The target is a cation transporter from Desulfuromonadales, possibly a single domain of it. The site lies mostly on strands rich in arginine and histidine, with a few neighbouring loop residues.

Target sequence: MTETRKRQAITELFRVADYARIAHHIRGRIRIKFPLAAKKGLADIALESLAGQLPGVQHYRINGKNGSLVIDYDPAVIPCQMWERIINSAPEGRPALAEELLSIWTHSLEGEQA

The starting design, a 75-residue minibinder: NVELEDYSDEELEDYFEDFLEDLKEGGMRRETAERELEYKRKFLERLKKAGETKRYRKFKRLFNKLEREYKKMIA

Modelled complex:
């Protein structure tokens, strides 16, 4: 995956984060809720594709009935706090956070490329 | 960080059912499943201590389903 593609995915991730609420979070599994307004606001984003592209994501489930997304992830790849930082991020902090996520993504792929 | 007692019963039921469906699908790491069970077990203990008998009985029944599916997963 190219750096340009990764940066595009991170931009989409912040758009998703604007609607997201952490419903519960334990080490390695996060459940995220979206209000009905997210249906319109994120209509152009394939949440499944975005979730599947992130480094360390092992499994995900979307429940359209209750507006939830559950992600199982490897905490050794993505620190638990990163999810909360992304979802709670203010716009002015996002460029620095994007560079951190890009660095995590780059290092994870270098060790795992086949 | 989120207090489960403050959610509606409907939201809690969805939370338990989302986990149940993932257990049935398989592929969940044992460590993750055990953390979810422990988190929910602690919630039930708090309901019992608070005397919320109806709520305790409802979610204990759901929890027993979770435990049965977990035992199948690790068998």
């Amino acid at each position: 995956m190219t750096e340009t593609r990764k940066r595009q995915a991170i931009t989409e991730l912040f758009r998703v984060a604007d609607y997201a609420r952490i419903a519960h979070h334990i080490r390695g599994r996060i459940r995220i809720k979206f209000p009905l307004a997210a249906k319109k606001g994120l209509a152009d984003i394939a949440l499944e594709s975005l979730a599947g592209q992130l480094p360390g994501v092992q499994h995900y489930r979307i429940n359209g009935k209750n507006g939830s997304l559950v992600i199982d992830y490897d905490p050794a790849v993505i620190p638990c706090q990163m999810w909360e930082r992304i979802i709670n991020s203010a716009p002015e902090g996002r460029p620095a956070l994007a560079e951190e996520l890009l660095s995590i993504w780059t290092h994870s792929l270098e060790g795992e490329q086949a | 960080n989120v207090e489960l007692e403050d959610y509606s019963d409907e939201e809690l039921e969805d939370y338990f059912e989302d986990f149940l469906e993932d257990l049935k699908e398989g592929g969940m790491r044992r460590e993750t499943a055990e953390r979810e069970l422990e988190y929910k077990r602690k919630f039930l203990e708090r309901l019992k201590k608070a005397g919320e008998t109806k709520r305790y009985r409802k979610f204990k029944r759901l929890f027993n389903k979770l435990e049965r599916e977990y035992k199948k997963m690790i068998a």

All structures and changes in binding here are computational predictions, not measurements. Mutations always refer to the binder, and each design is compared with the parent sequence, meaning the best one so far.

The first design is G27K, at a loop glycine with no steady target contact. Adding it should make binding much tighter. Lys27 rests against target His59, and binder Asp22 gains a hydrogen bond to the same histidine, so the added side chain probably helps secure that edge of the site. G27K is carried forward.

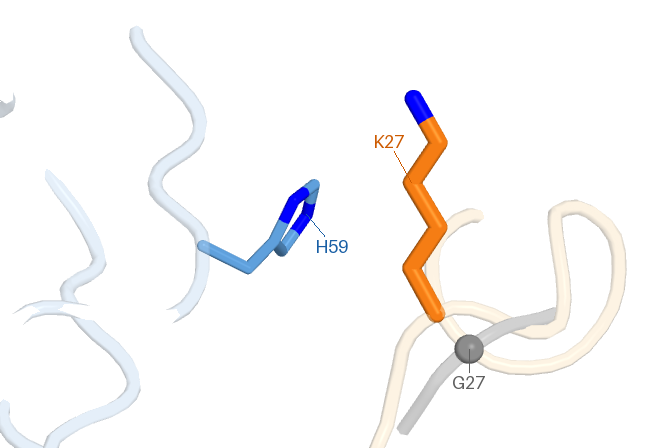
G27K beside target His59, with the old side chain in gray, the new one in orange and the target's residues in blue. Each close-up shows one of several predicted models, with close polar atoms joined by dashes; the description keeps to bonds found in a majority of the models.

Next is N1M/Y7W/Y39S. Binder Asn1 has no steady contact, loop residue Tyr7 hydrogen-bonds to the backbone of target Ala23, and Tyr39 in helix 2 leans on target Ile26. The predicted effect is a large improvement. Met1 now meets target Ile22, Trp7 spreads over target Ala23, His24 and Arg31, and Ser39 hydrogen-bonds to that histidine. Broader nonpolar coverage may outweigh a few contacts lost elsewhere, though no single mutation can take the credit. All three join the parent sequence.

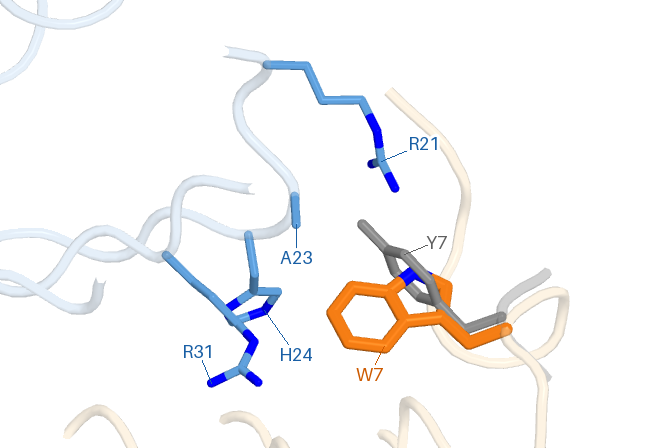
Y7W with target Arg21, Ala23, His24 and Arg31.

D14E/D22E/E36Q alters three acids. In helix 1, Asp14 hydrogen-bonds to target Asn66, while Asp22 forms salt bridges with target Arg29 and Arg61. In helix 2, Glu36 pairs with target Arg29 and touches target Ile26. Following these mutations, predicted binding is greatly reduced, and the binder has no reliable placement. Lengthening an acid or neutralizing Glu36 could upset the arginine pairing. The parent sequence stays.

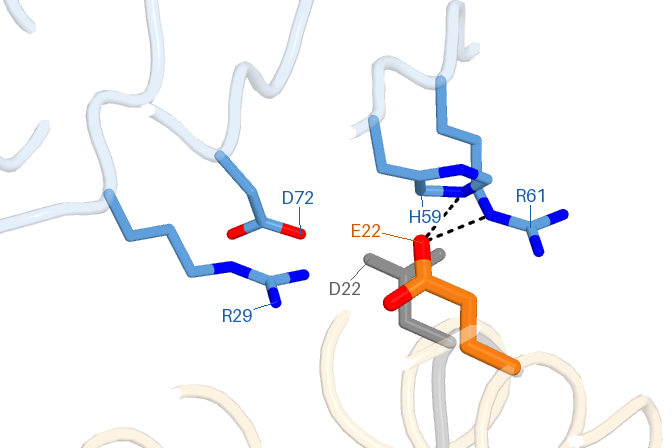
D22E with target Arg29, His59, Arg61 and Asp72.

In F19L/E21L/K27H, helix 1 residues Phe19 and Glu21 only graze target Arg29 and Arg61 respectively, and Lys27 lies on target His59. These mutations should leave binding about the same. Leu21 settles against target Arg61 and His27 hydrogen-bonds to target His59, but binder Ser39 loses its hydrogen bond. Gains and losses may cancel, and nothing is kept.

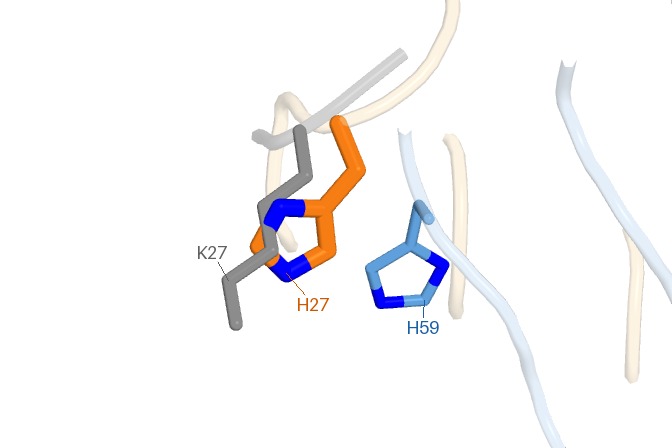
K27H beside target His59.

D22E/E25T/T32R/E36V changes Asp22 and Glu36 again, along with Glu25 in helix 1, which pairs with target Arg61, and Thr32 in helix 2, which touches target Arg29. The modelled effect is a steep drop in binding, with no dependable docking. Removing two acids and adding a positive charge probably suits this basic patch poorly.

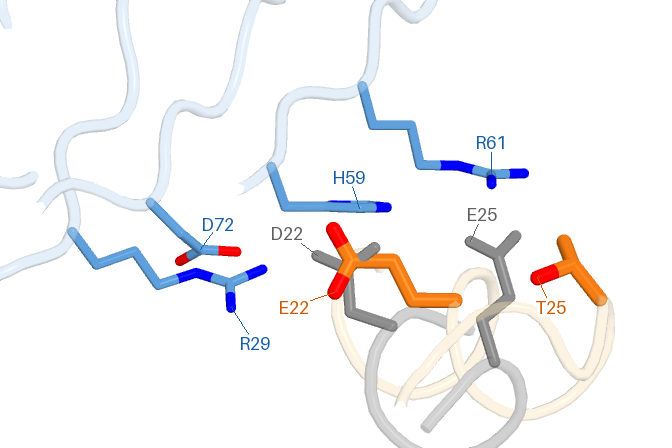
D22E and E25T with target Arg29, His59, Arg61 and Asp72.

D14G removes the side chain that hydrogen-bonds to target Asn66. Afterwards, predicted binding is essentially unaltered. Gly14 only brushes target Arg31 and Asn66, suggesting that the hydrogen bond is dispensable. The parent sequence retains Asp14.

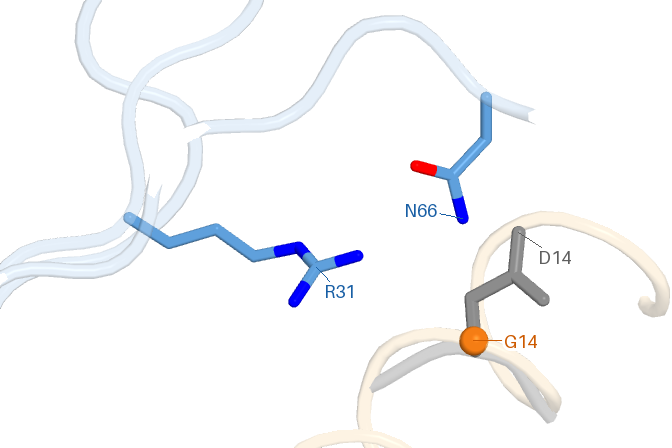
D14G with target Arg31 and Asn66.

E11W/F19H/D22P/R35P replaces Glu11, which skims target Arg21 from helix 1, the lightly engaged Phe19, the bridging Asp22, and Arg35, which lies against target Arg27 from helix 2. This set should make binding far weaker. No convincing complex emerges, plausibly because prolines disturb both helices while the Asp22 salt bridges disappear.

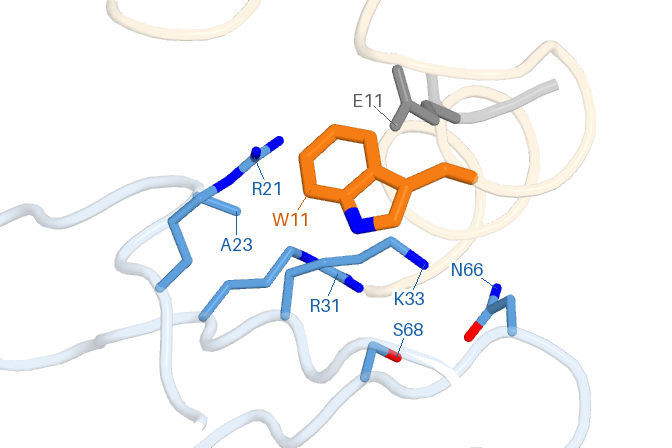
E11W with target Arg21, Ala23, Arg31, Lys33, Asn66 and Ser68.

D18L/F19V/K27Y revisits Phe19 and Lys27 and changes Asp18 in helix 1, the salt-bridge partner of target Arg31. The computed effect is a large reduction in binding. Leu18 contacts target Arg61 and Val70, and Tyr27 stays on target His59. However, the Asp18 bridge is gone, as are the links from binder Asp22 to target His59 and binder Glu25 to target Arg61. The new contacts apparently cannot replace these.

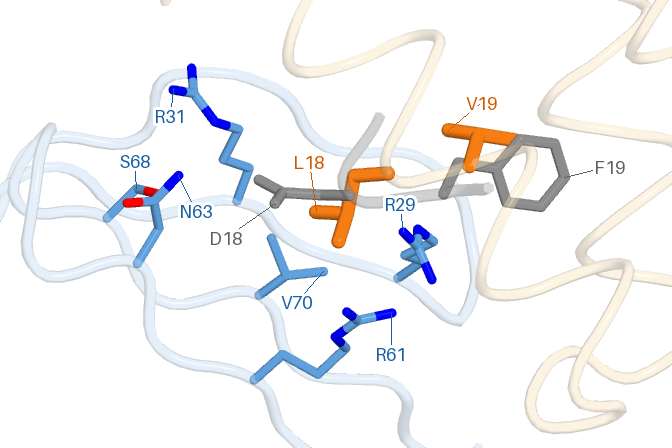
D18L and F19V with target Arg29, Arg31, Arg61, Asn63, Ser68 and Val70.

E11G/F19K/R35K changes residues lying near target Arg21, Arg29 and Arg27 respectively. With these mutations, expected binding falls sharply and the binder's position becomes uncertain. The modest original contacts don't explain this, though glycine may loosen helix 1 and Lys19 may repel target Arg29.

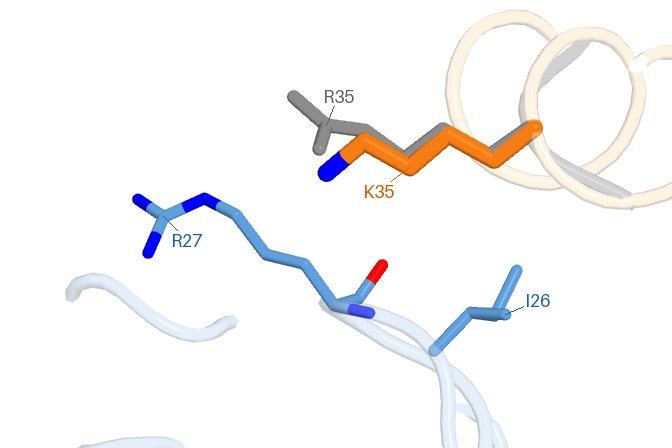
R35K, overlaid on the parent's pose, with target Ile26 and Arg27.

M28R swaps a loop methionine that rests on target Arg29. It should weaken binding greatly. No reliable bound arrangement is found, and a likely cause is putting a positive charge where a nonpolar side chain lay against an arginine.

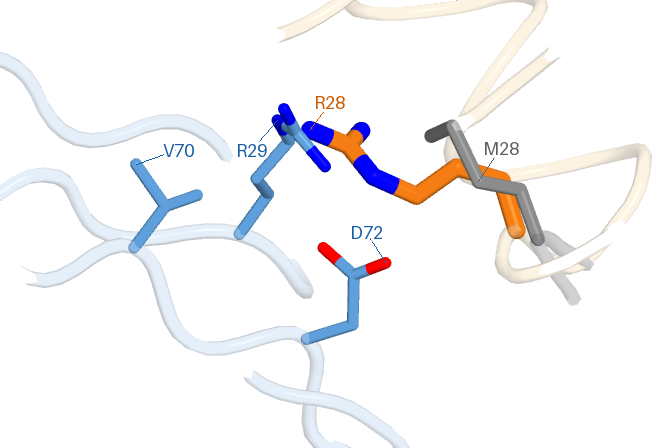
M28R, overlaid on the parent's pose, with target Arg29, Val70 and Asp72.

M1S/Y15T/E21F/D22Y alters Met1, which touches target Ile22, and helix 1 residue Tyr15, which hydrogen-bonds to target His24, plus Glu21 and Asp22 near target Arg61. The predicted effect is a large loss of binding, without a settled pose. Losing the Asp22 carboxylate is one plausible cause among the four changes.

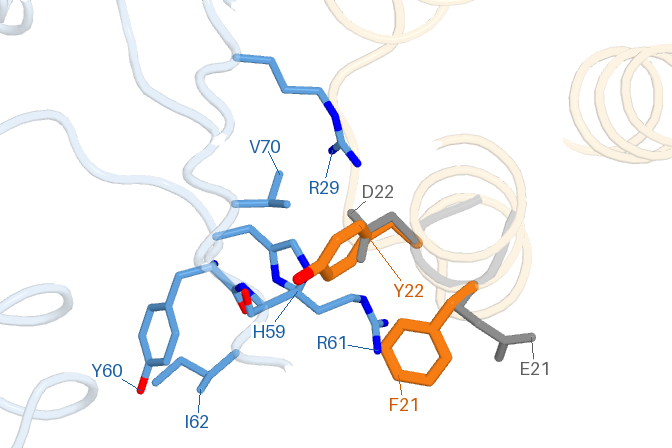
D22Y and E21F, overlaid on the parent's pose, with target residues including Arg29, His59 and Arg61.

L4N/F19Q/E36D changes Leu4, a loop residue against target His24, together with Phe19 and Glu36 beside target Arg29. Following this, modelled binding is much reduced. Asn4 merely grazes target Ala23, and Asp36 touches target Ile26 but no longer pairs with target Arg29, perhaps because it is too short. Binder Asp18 also loses its salt bridge.

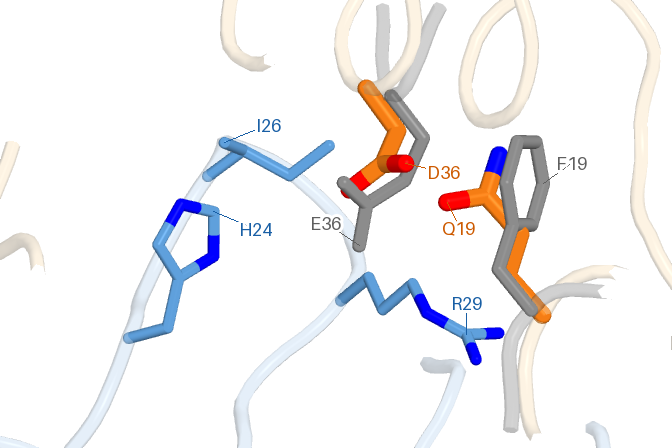
E36D and F19Q with target His24, Ile26 and Arg29.

M1E/W7L/M28H/E36F replaces Met1 and Trp7, which cover target Ile22 to His24, and Met28 and Glu36, which both contact target Arg29. These mutations should leave binding far weaker. The binder cannot be placed with confidence, probably because nonpolar coverage and a salt bridge are disrupted together.

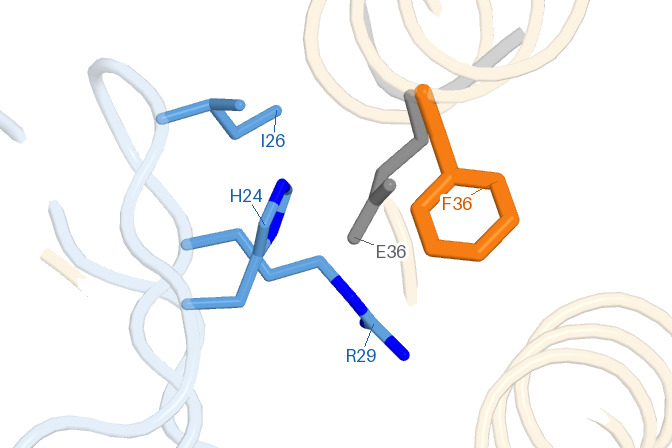
E36F, overlaid on the parent's pose, with target His24, Ile26 and Arg29.

M1H/E25D/S39M changes partners of target Ile22, Arg61 and His24 respectively. Its predicted effect is to reduce binding. His1 makes only glancing contact, Asp25 keeps the salt bridge, and Met39 touches target His24 without a hydrogen bond. That makes positions 1 and 39 the likelier causes.

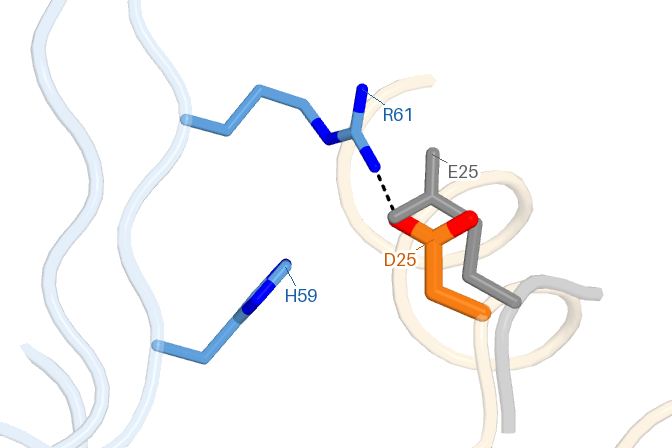
E25D with target His59 and Arg61.

In V2Q/Y15A/E21R/T32V, loop residue Val2 has no steady contact, Tyr15 engages target His24, Glu21 skims target Arg61, and Thr32 touches target Arg29. After these mutations, predicted binding is enhanced. Gln2 brushes target Ala23, Ala15 meets target Arg31, and Val32 covers target Gly28 and Arg29. Binder Arg21 lies along target Arg61 despite their like charges. Binder Met1 also extends onto target Ala23 and His24, and binder Arg35 regains a hydrogen bond to the backbone of target Arg27. A closer overall fit may be responsible, and all four are carried forward.

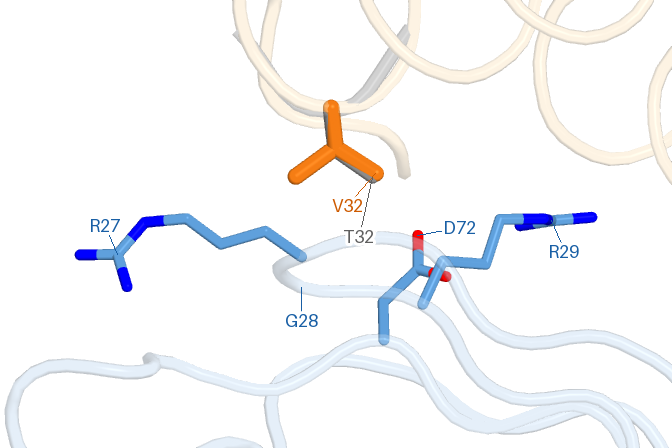
T32V with target Arg27, Gly28, Arg29 and Asp72.

E25R/M28Y/R35Y alters residues that contact target Arg61, Arg29 and Arg27 respectively. Adding it to the new parent sequence should make binding much weaker. No trustworthy pose results. Reversing the charge facing target Arg61 is a likely contributor, and the tyrosines may also fit poorly.

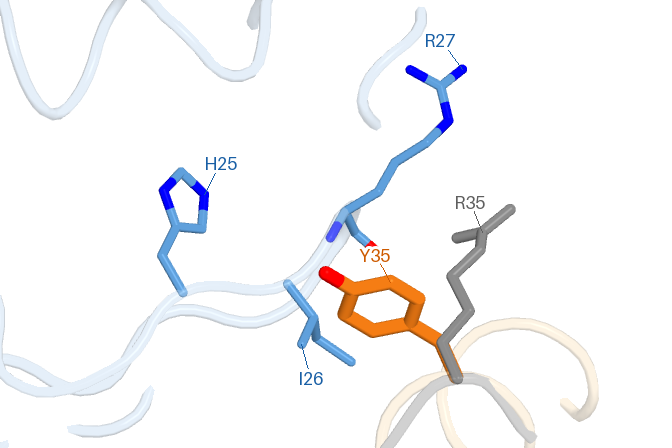
R35Y, overlaid on the parent's pose, with target His25, Ile26 and Arg27.

L4Y/E11L/D14L/E36I changes Leu4, on target His24, and the acids near target Arg21, Asn66 and Arg29. The computed effect is a severe reduction, leaving the docking unresolved. Isoleucine can supply neither the Glu36 salt bridge nor the hydrogen bond Glu36 now makes to target His24, which may explain part of the loss.

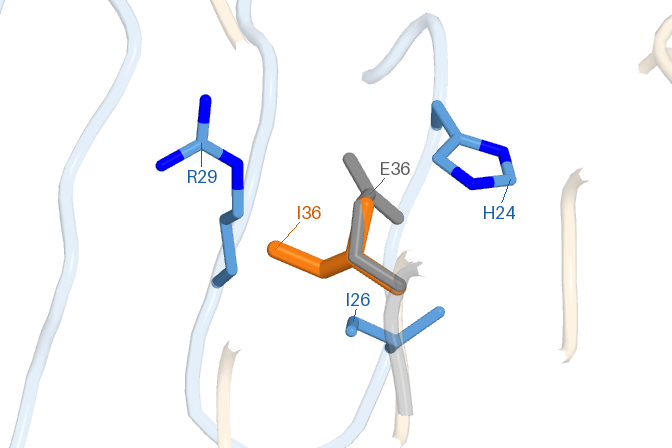
E36I, overlaid on the parent's pose, with target His24, Ile26 and Arg29.

D18E/D22I/E25S/E36K changes all the acids bridging to target Arg29, Arg31 and Arg61. Following it, predicted binding is greatly reduced, with no clear bound position. Removing two negative charges and reversing another probably undoes the charge match.

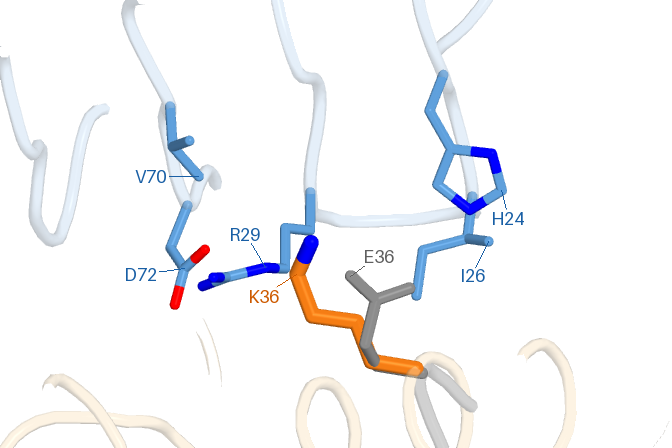
E36K, overlaid on the parent's pose, with target His24, Ile26, Arg29, Val70 and Asp72.

E25D on its own shortens an acid paired with target Arg61. It should make essentially no difference to binding. Asp25 keeps the salt bridge, so either length seems to serve, and the parent sequence retains Glu25.

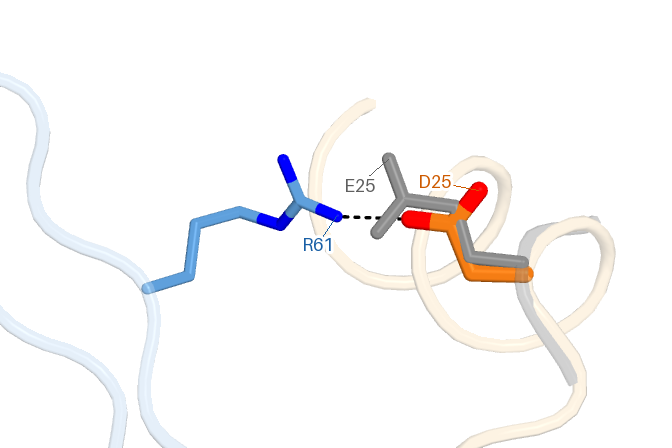
E25D beside target Arg61.

The best design overall combines G27K, N1M/Y7W/Y39S and V2Q/Y15A/E21R/T32V. It is predicted to bind far better than the start, with a confidently modelled interface.

Final sequence: MQELEDWSDEELEDAFEDFLRDLKEGKMRREVAERELESKRKFLERLKKAGETKRYRKFKRLFNKLEREYKKMIA

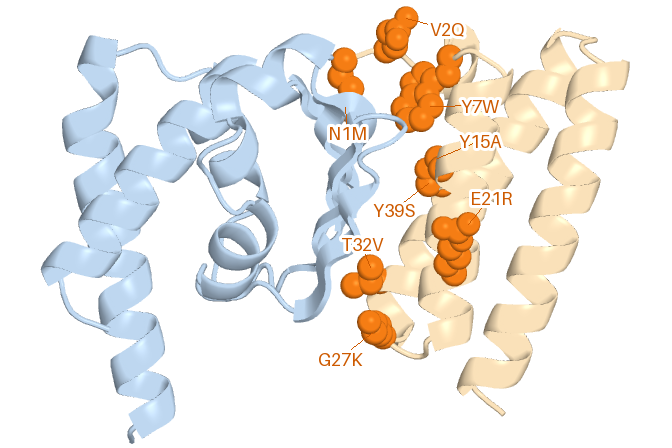
The final complex, with the target in pale blue, the binder in pale orange and side chains that differ from the start as orange spheres.

What the predictions favor against this target is a set of well-placed acids: binder Asp18 for target Arg31, Asp22 for target Arg29, Arg61 and His59, Glu or Asp at 25 for target Arg61, and Glu36 for target Arg29 and His24. Every design altering binder position 18, 22 or 36 fares far worse, even with charge preserved, although none changes those positions alone.

Around the acids, the predictions favor nonpolar coverage, with binder Met1, Leu4 and Trp7 over target Ile22 to His24, and binder Met28 and Val32 against target Arg29. Position 27 benefits from a side chain that reaches target His59, such as lysine. Small residues at 15 and 39 belong to the improved combinations, while the side chain at 14 appears optional. The things to avoid are arginine at 28 and, on less direct evidence, prolines in the contacting helices, polar replacements at 1 and 4, and removing or reversing the charges that pair with the target's arginines.